The target was a streptococcal orotate phosphoribosyltransferase, possibly one domain of it: MVKGQKMVVIEDLISTGGSVLEAVAAAEREGADVLGVVAIFTYELPKADANFEASGVRLETLSNYSELIKVAKVQGYIDADGLELLKKFKANQETWQD

The starting design was a 65-residue minibinder: MKAERKLRRILRKMFRRGKKNLRRKARRMVGPDGEDEIDESIRRLDEREEEVIDAIVRDIMRVLQ

Structure prediction before any mutation:
């Protein structure tokens, strides 16, 4: 990495965003110009939204949890009861206990 | 079991399209000076793709059960 070098941080999955934002901060401390984070998939957790907003780091995601469950329902892979469970889970993600 | 396989199929399509778009977007943002690092990052994504997909499927199946 060269000081002042423009870069993006590439991730497969965003959950809370904590780890990737720590990586961004580390790169910036070493002199990189981090243009943002680009990720394949996000769970759309409210905590991630809060973390990226607070940090000011740009996040661009190419797919997300809402798209996944909608496609699964439309394709007939989950039924209406399953879709409602998954929507409820998304609505309560801050209380997720795994 | 059948739902797990079907969810993986959806996720593989989403990830394939996502990687194509991600490579293009990242290269446009950083230009030629960052090309090697972008390529390295994408290789790492490719290596982890099935592990990540498995984790997402596991999370969804946990909710449905």
């Amino acid at each position: 990495m060269v000081k002042g070098q423009k870069m993006v941080v590439i991730e497969d999955l965003i959950s809370t965003g904590g780890s990737v934002l720590e990586a961004v901060a580390a790169a910036e401390r070493e002199g990189a110009d981090v243009l943002g984070v680009v990720a394949i998939f996000t769970y759309e957790l409210p905590k991630a939204d809060a973390n990226f907003e607070a940090s000011g780091v740009r996040l661009e995601t190419l797919s997300n949890y809402s798209e996944l469950i909608k496609v699964a329902k439309v394709q007939g892979y989950i039924d209406a009861d399953g879709l409602e469970l998954l929507k409820k889970f998304k609505a309560n993600q801050e209380t997720w206990q795994d | 079991m059948k739902a797990e396989r079907k969810l993986r199929r959806i996720l593989r399509k989403m990830f394939r399209r996502g990687k194509k778009n991600l490579r293009r977007k990242a290269r446009r943002m950083v230009g030629p000076d960052g090309e090697d690092e972008i390529d390295e990052s994408i290789r790492r994504l490719d290596e982890r793709e099935e592990e990540v997909i498995d984790a997402i499927v596991r999370d969804i199946m946990r909710v449905l059960q």

The binder laid two helices across the target, covering strand and loop residues such as V8, I10, I40, F41 and L62, and a helical patch around L68, L86 and F89. Every structure here was computed, as was every judgment of whether an edit strengthened, weakened or preserved binding. Each trial edited the baseline, the best design up to that point.

The first trial was I60F, in the second helix, where isoleucine rested against the target's L68 and L86. The predicted verdict on binding was unfavorable. The phenylalanine kept both partners and reached the target's Y65 and I69, but the binder's F15, K19 and N21 lost contacts. The bulky ring probably disturbed the seating of the first helix.

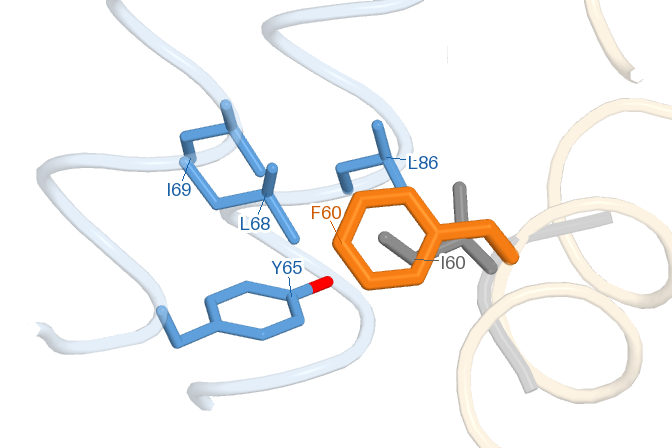
I60F beside the target's Y65, L68, I69 and L86, with the old side chain gray, the new one orange and target residues blue. Each close-up shows one of several predicted models, with close polar atoms joined by dashes; the text counts only contacts that most of the models share.

V52T changed a second-helix valine lying against the target's D12 and L13. It had no real effect on predicted binding. Threonine, similar in shape, kept both contacts and hydrogen-bonded to D12, which perhaps just repaid the cost of burying a hydroxyl.

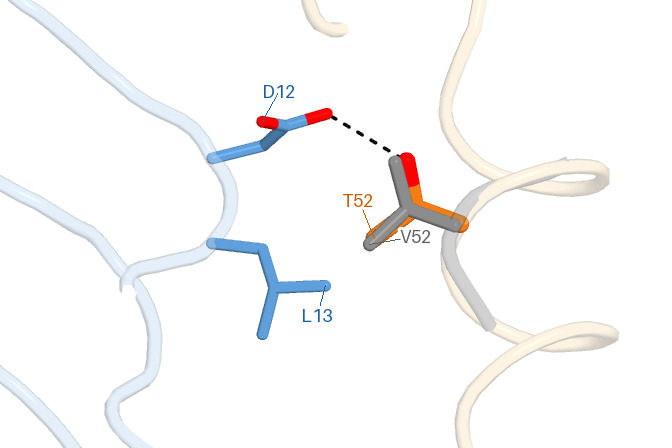
V52T with the target's D12 and L13.

G18A replaced a first-helix glycine that only grazed the target's I40 and L62. This binder was expected to bind more avidly than the baseline. The new methyl nestled against both residues, although the binder's L22 lost the target's A39. Alanine likely filled a small hydrophobic gap, and it also favors a helix more than glycine does. The edit was carried forward.

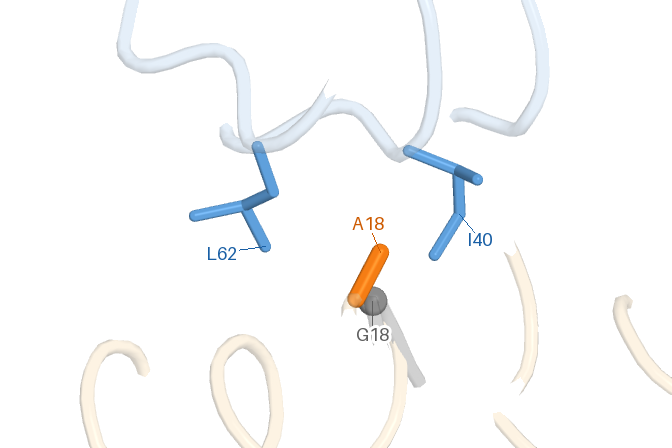
G18A with the target's I40 and L62.

G34F altered a glycine near the start of the second helix that had no steady target contact. The computed verdict went against it. The ring found the target's Q5 and the binder's M29 gained G36, but the binder's I38 left the target's I10. Trading a hydrophobic contact for one with a polar loop residue may have been a poor exchange.

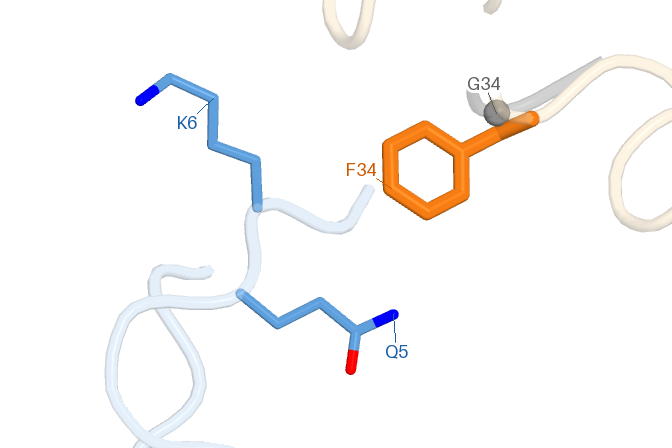
G34F with the target's Q5 and K6.

I56M+L64R changed two second-helix residues: the isoleucine touched the target's L13 and F41, the leucine its G82 and L86. Together they left predicted binding about level. Methionine added the target's Y43, while arginine shifted to L85. Contacts came and went elsewhere too, so gains may have offset losses, but neither edit could be judged alone.

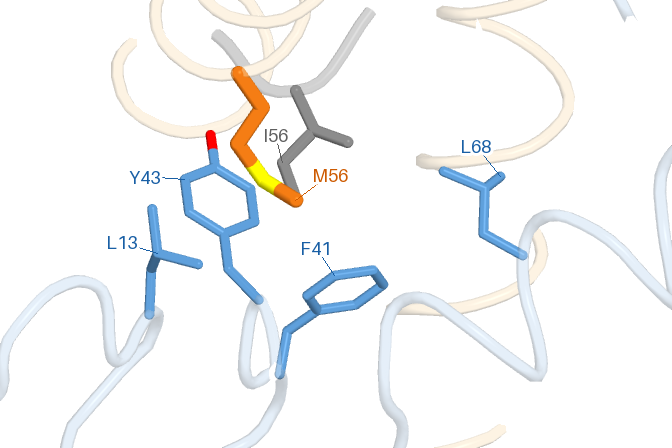
I56M with the target's L13, F41, Y43 and L68.

I60V returned to the isoleucine between the target's L68 and L86. The variant was predicted to bind about as avidly as the baseline. Valine kept L86 and let go of L68. Taken with I60F, this suggested that the position tolerated a little empty space better than extra bulk.

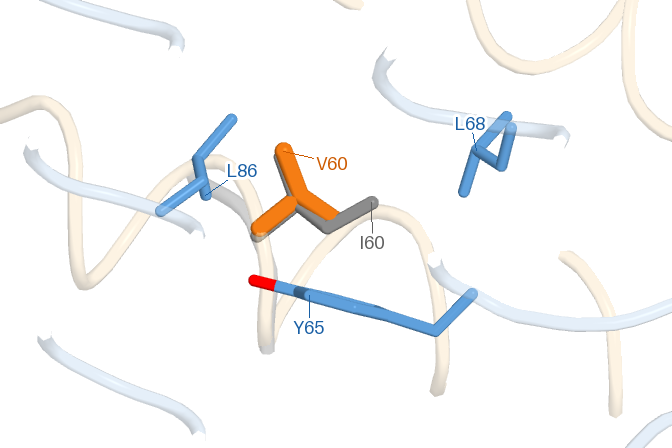
I60V with the target's Y65, L68 and L86.

L11Y replaced a first-helix leucine set against the target's F41 and L68. Here the predicted verdict was strongly unfavorable. Tyrosine retained both partners, but the binder's I10 lost the target's L68 and picked up Q75, and the binder's V52 lost L13. A larger, hydroxyl-bearing ring probably crowded this hydrophobic spot and displaced its neighbors.

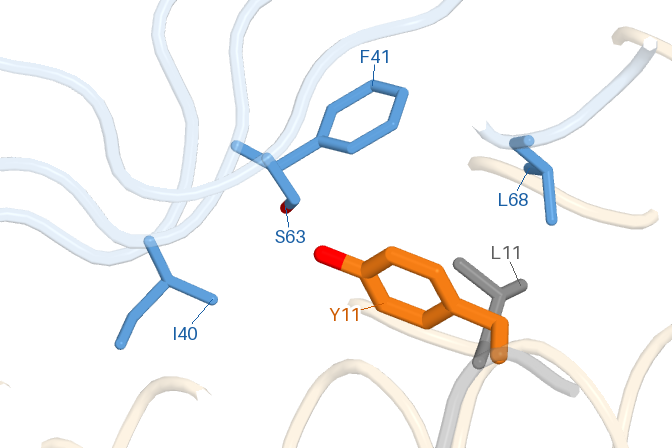
L11Y with the target's I40, F41, S63 and L68.

One helical turn along, F15M replaced a ring that touched the target's I40 and F41. Modelled binding weakened. Methionine held I40 but not F41, so the lost contact between aromatic rings was the likely cost.

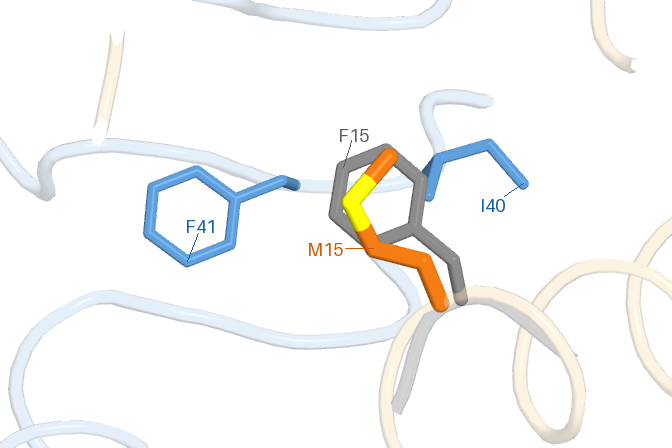
F15M with the target's I40 and F41.

M14Y changed the adjacent methionine, which lay among the target's F41, E67 and L68. This binder was expected to bind far less avidly than the baseline. Tyrosine exchanged F41 for the target's S63, while the binder's F15 also lost F41 and its L22 lost I40. A rigid ring apparently could not follow the contour that the flexible methionine had fitted.

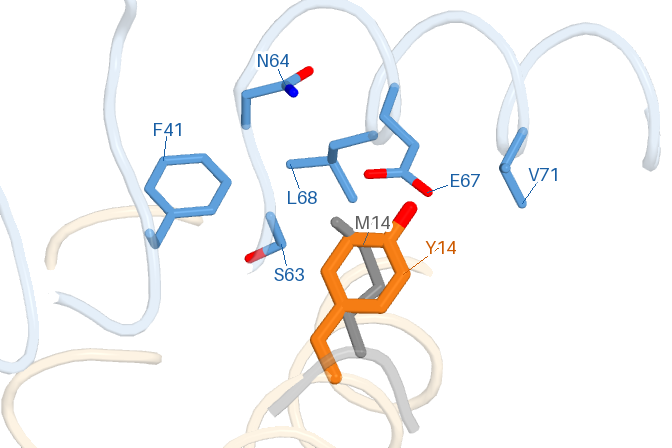
M14Y with the target's F41, S63, N64, E67, L68 and V71.

N21M replaced a first-helix asparagine leaning on the target's L62. The computed verdict was neutral. Methionine touched L62 and nothing new, so its greater hydrophobicity presumably found little more surface to cover.

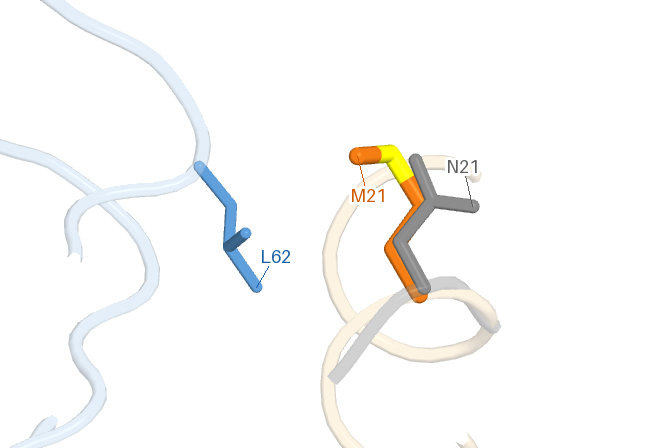
N21M with the target's L62.

A3L+K25L edited two distant points on the first helix. The alanine had no steady target contact, and the lysine, salt-bridged to the target's E60 in the starting design, now only brushed it. The pair improved predicted binding. L3 met the target's Y77 and I78, and L25 covered its V38 and E60. The binder's R17 also gained a salt bridge to E67, while its D59 lost a contact with Y43. Added hydrophobic coverage was a plausible cause, though the credit could not be divided. Both edits joined G18A in the baseline.

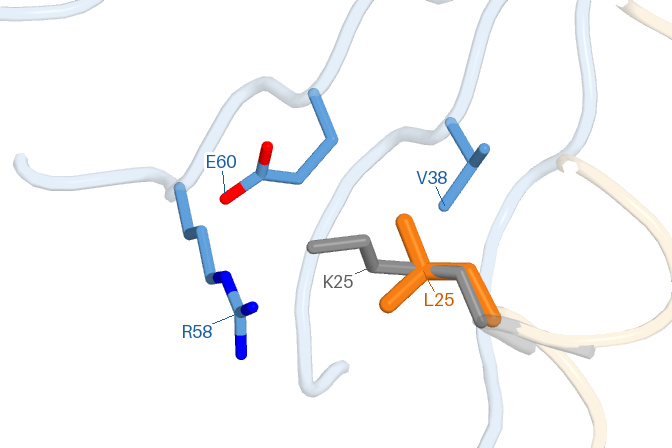
K25L with the target's V38, R58 and E60.

E37Q removed the charge from a second-helix glutamate hydrogen-bonded to the target's Q5. The variant was expected to bind much as the baseline did. Glutamine bonded to the backbone of the target's V8 instead, and the binder's D59 regained its Y43 contact. One hydrogen bond seemed to serve as well as the other.

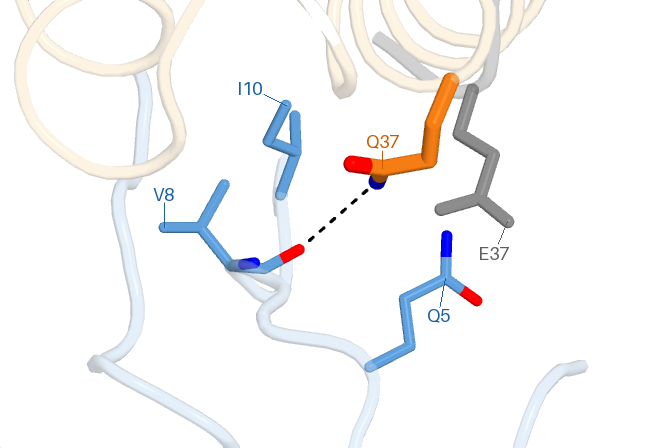
E37Q with the target's Q5, V8 and I10.

V30A trimmed a valine at the end of the first helix that sat against the target's M7 and V8. The prediction came out unfavorable. Alanine only skimmed the target's V8 and L35, and the binder's K19, N21 and M29 each lost a partner, though M29 found G36. Valine's branches probably helped anchor this end of the helix.

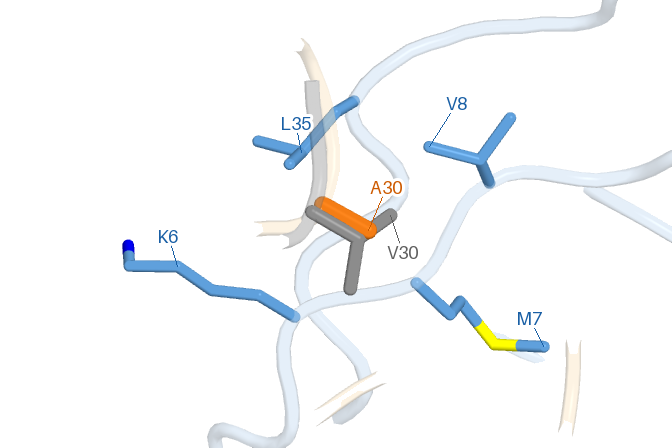
V30A with the target's K6, M7, V8 and L35.

K6R changed the binder's lysine lying along the target's Y77. Computed binding was essentially unchanged. Arginine made the same contact, as one might expect of another long, positive side chain beside an aromatic ring.

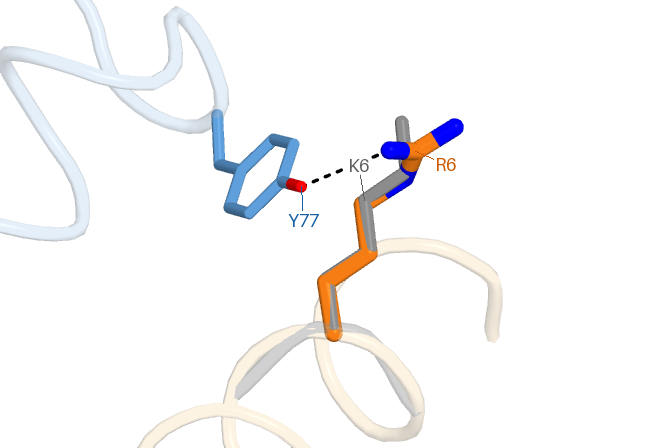
The binder's K6R with the target's Y77.

K6I+V63T changed that lysine again, along with a second-helix valine touching the target's L85, L86 and F89. This binder was predicted to bind less avidly than the baseline. Isoleucine kept Y77, but threonine retained only F89, and amid other shifts the salt bridge from the binder's R17 disappeared. A hydroxyl may have suited the leucine patch poorly, although neither edit was tested alone.

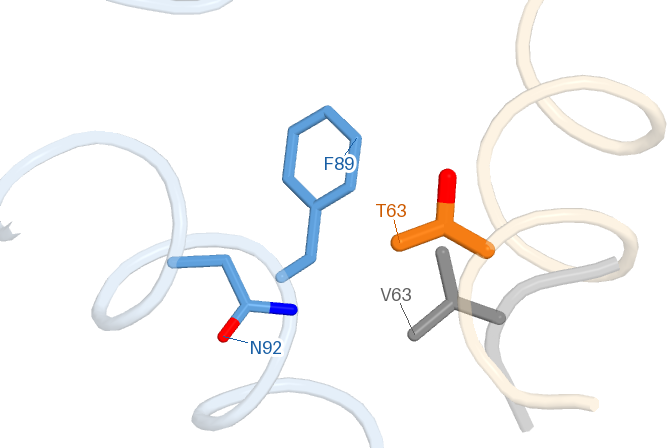
V63T with the target's F89 and N92, the old binder laid onto the new pose.

L25Y+I38P replaced the leucine over the target's V38 and E60 and a second-helix isoleucine against the target's I10. The modelled verdict was unfavorable. Tyrosine left both partners for L62, proline made no steady contact, and the binder's K19 and L22 both lost the target's I40. Either the ring's bulk or proline's tendency to disrupt a helix could have been responsible.

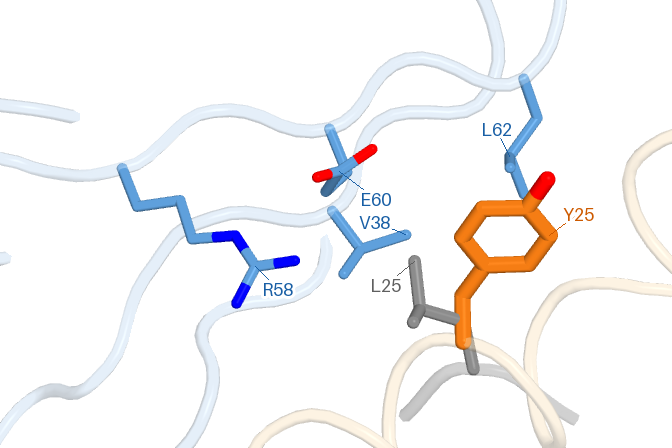
L25Y with the target's V38, R58, E60 and L62.

R58G removed a second-helix arginine of the binder that had no steady target contact. It made little difference to predicted binding. Glycine made no contact either, consistent with a position outside the interface.

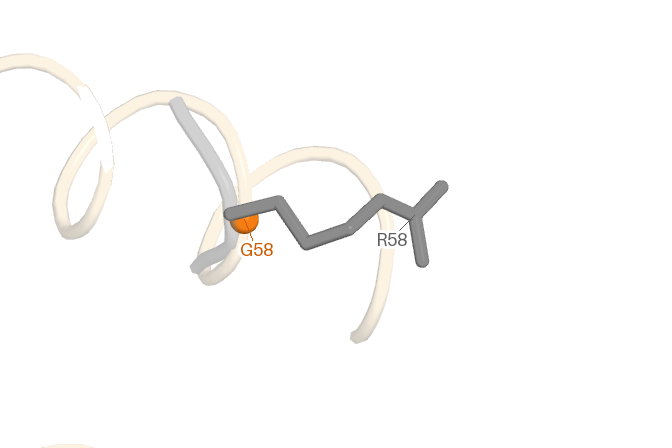
The binder's R58G, with no target residue close enough to be drawn.

L3D put a charge in place of the leucine against the target's Y77 and I78. The variant was expected to bind about as avidly as the baseline. Aspartate hardly reached Y77, and the binder's I10 lost L68 and Y77. However, the binder's K2 and K6 hydrogen-bonded to the backbone of the target's Y77 and Q75 respectively, which may have compensated. Leucine therefore did not appear essential here.

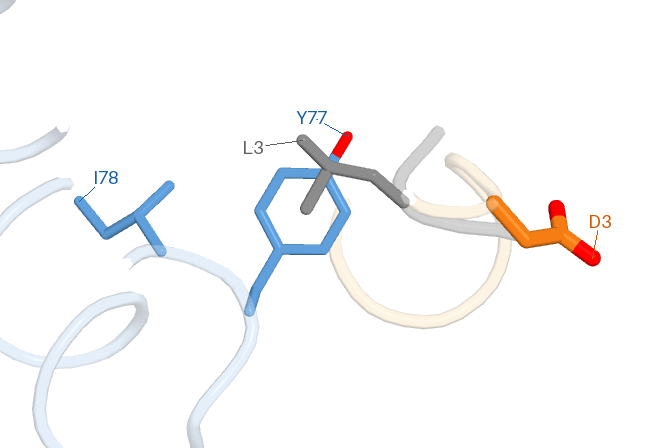
L3D with the target's Y77 and I78.

The best design carried A3L+G18A+K25L. It was predicted to bind far better than the start, with a confidently modelled interface: MKLERKLRRILRKMFRRAKKNLRRLARRMVGPDGEDEIDESIRRLDEREEEVIDAIVRDIMRVLQ

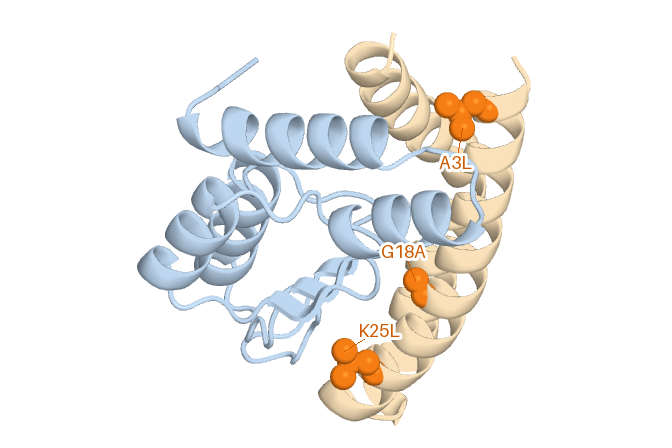
The final complex, target pale blue and binder pale orange, with side chains that differ from the start as orange spheres.

Overall, the predictions favored closely fitted hydrophobic side chains. The binder's L11, M14 and F15 carried the center of the interface around the target's F41, and every replacement tried there lowered predicted binding. The binder's I10 and L22 made broad, untested contacts on either side. Binder position 18 preferred alanine to glycine against the target's I40 and L62, position 30 preferred valine to alanine, and position 60 accepted isoleucine or valine. Leucine at 25 and valine at 63 looked suitable, though the evidence came only from paired edits.

Binder positions 3, 6, 21, 37, 52 and 58 were more forgiving of the edits tried, and new hydrogen bonds brought no clear predicted gain. The main things to avoid were tyrosine at 11 or 14, phenylalanine at 34 or 60, and giving up the ring at 15. In the models, this target rewarded filling small gaps while leaving both helices seated.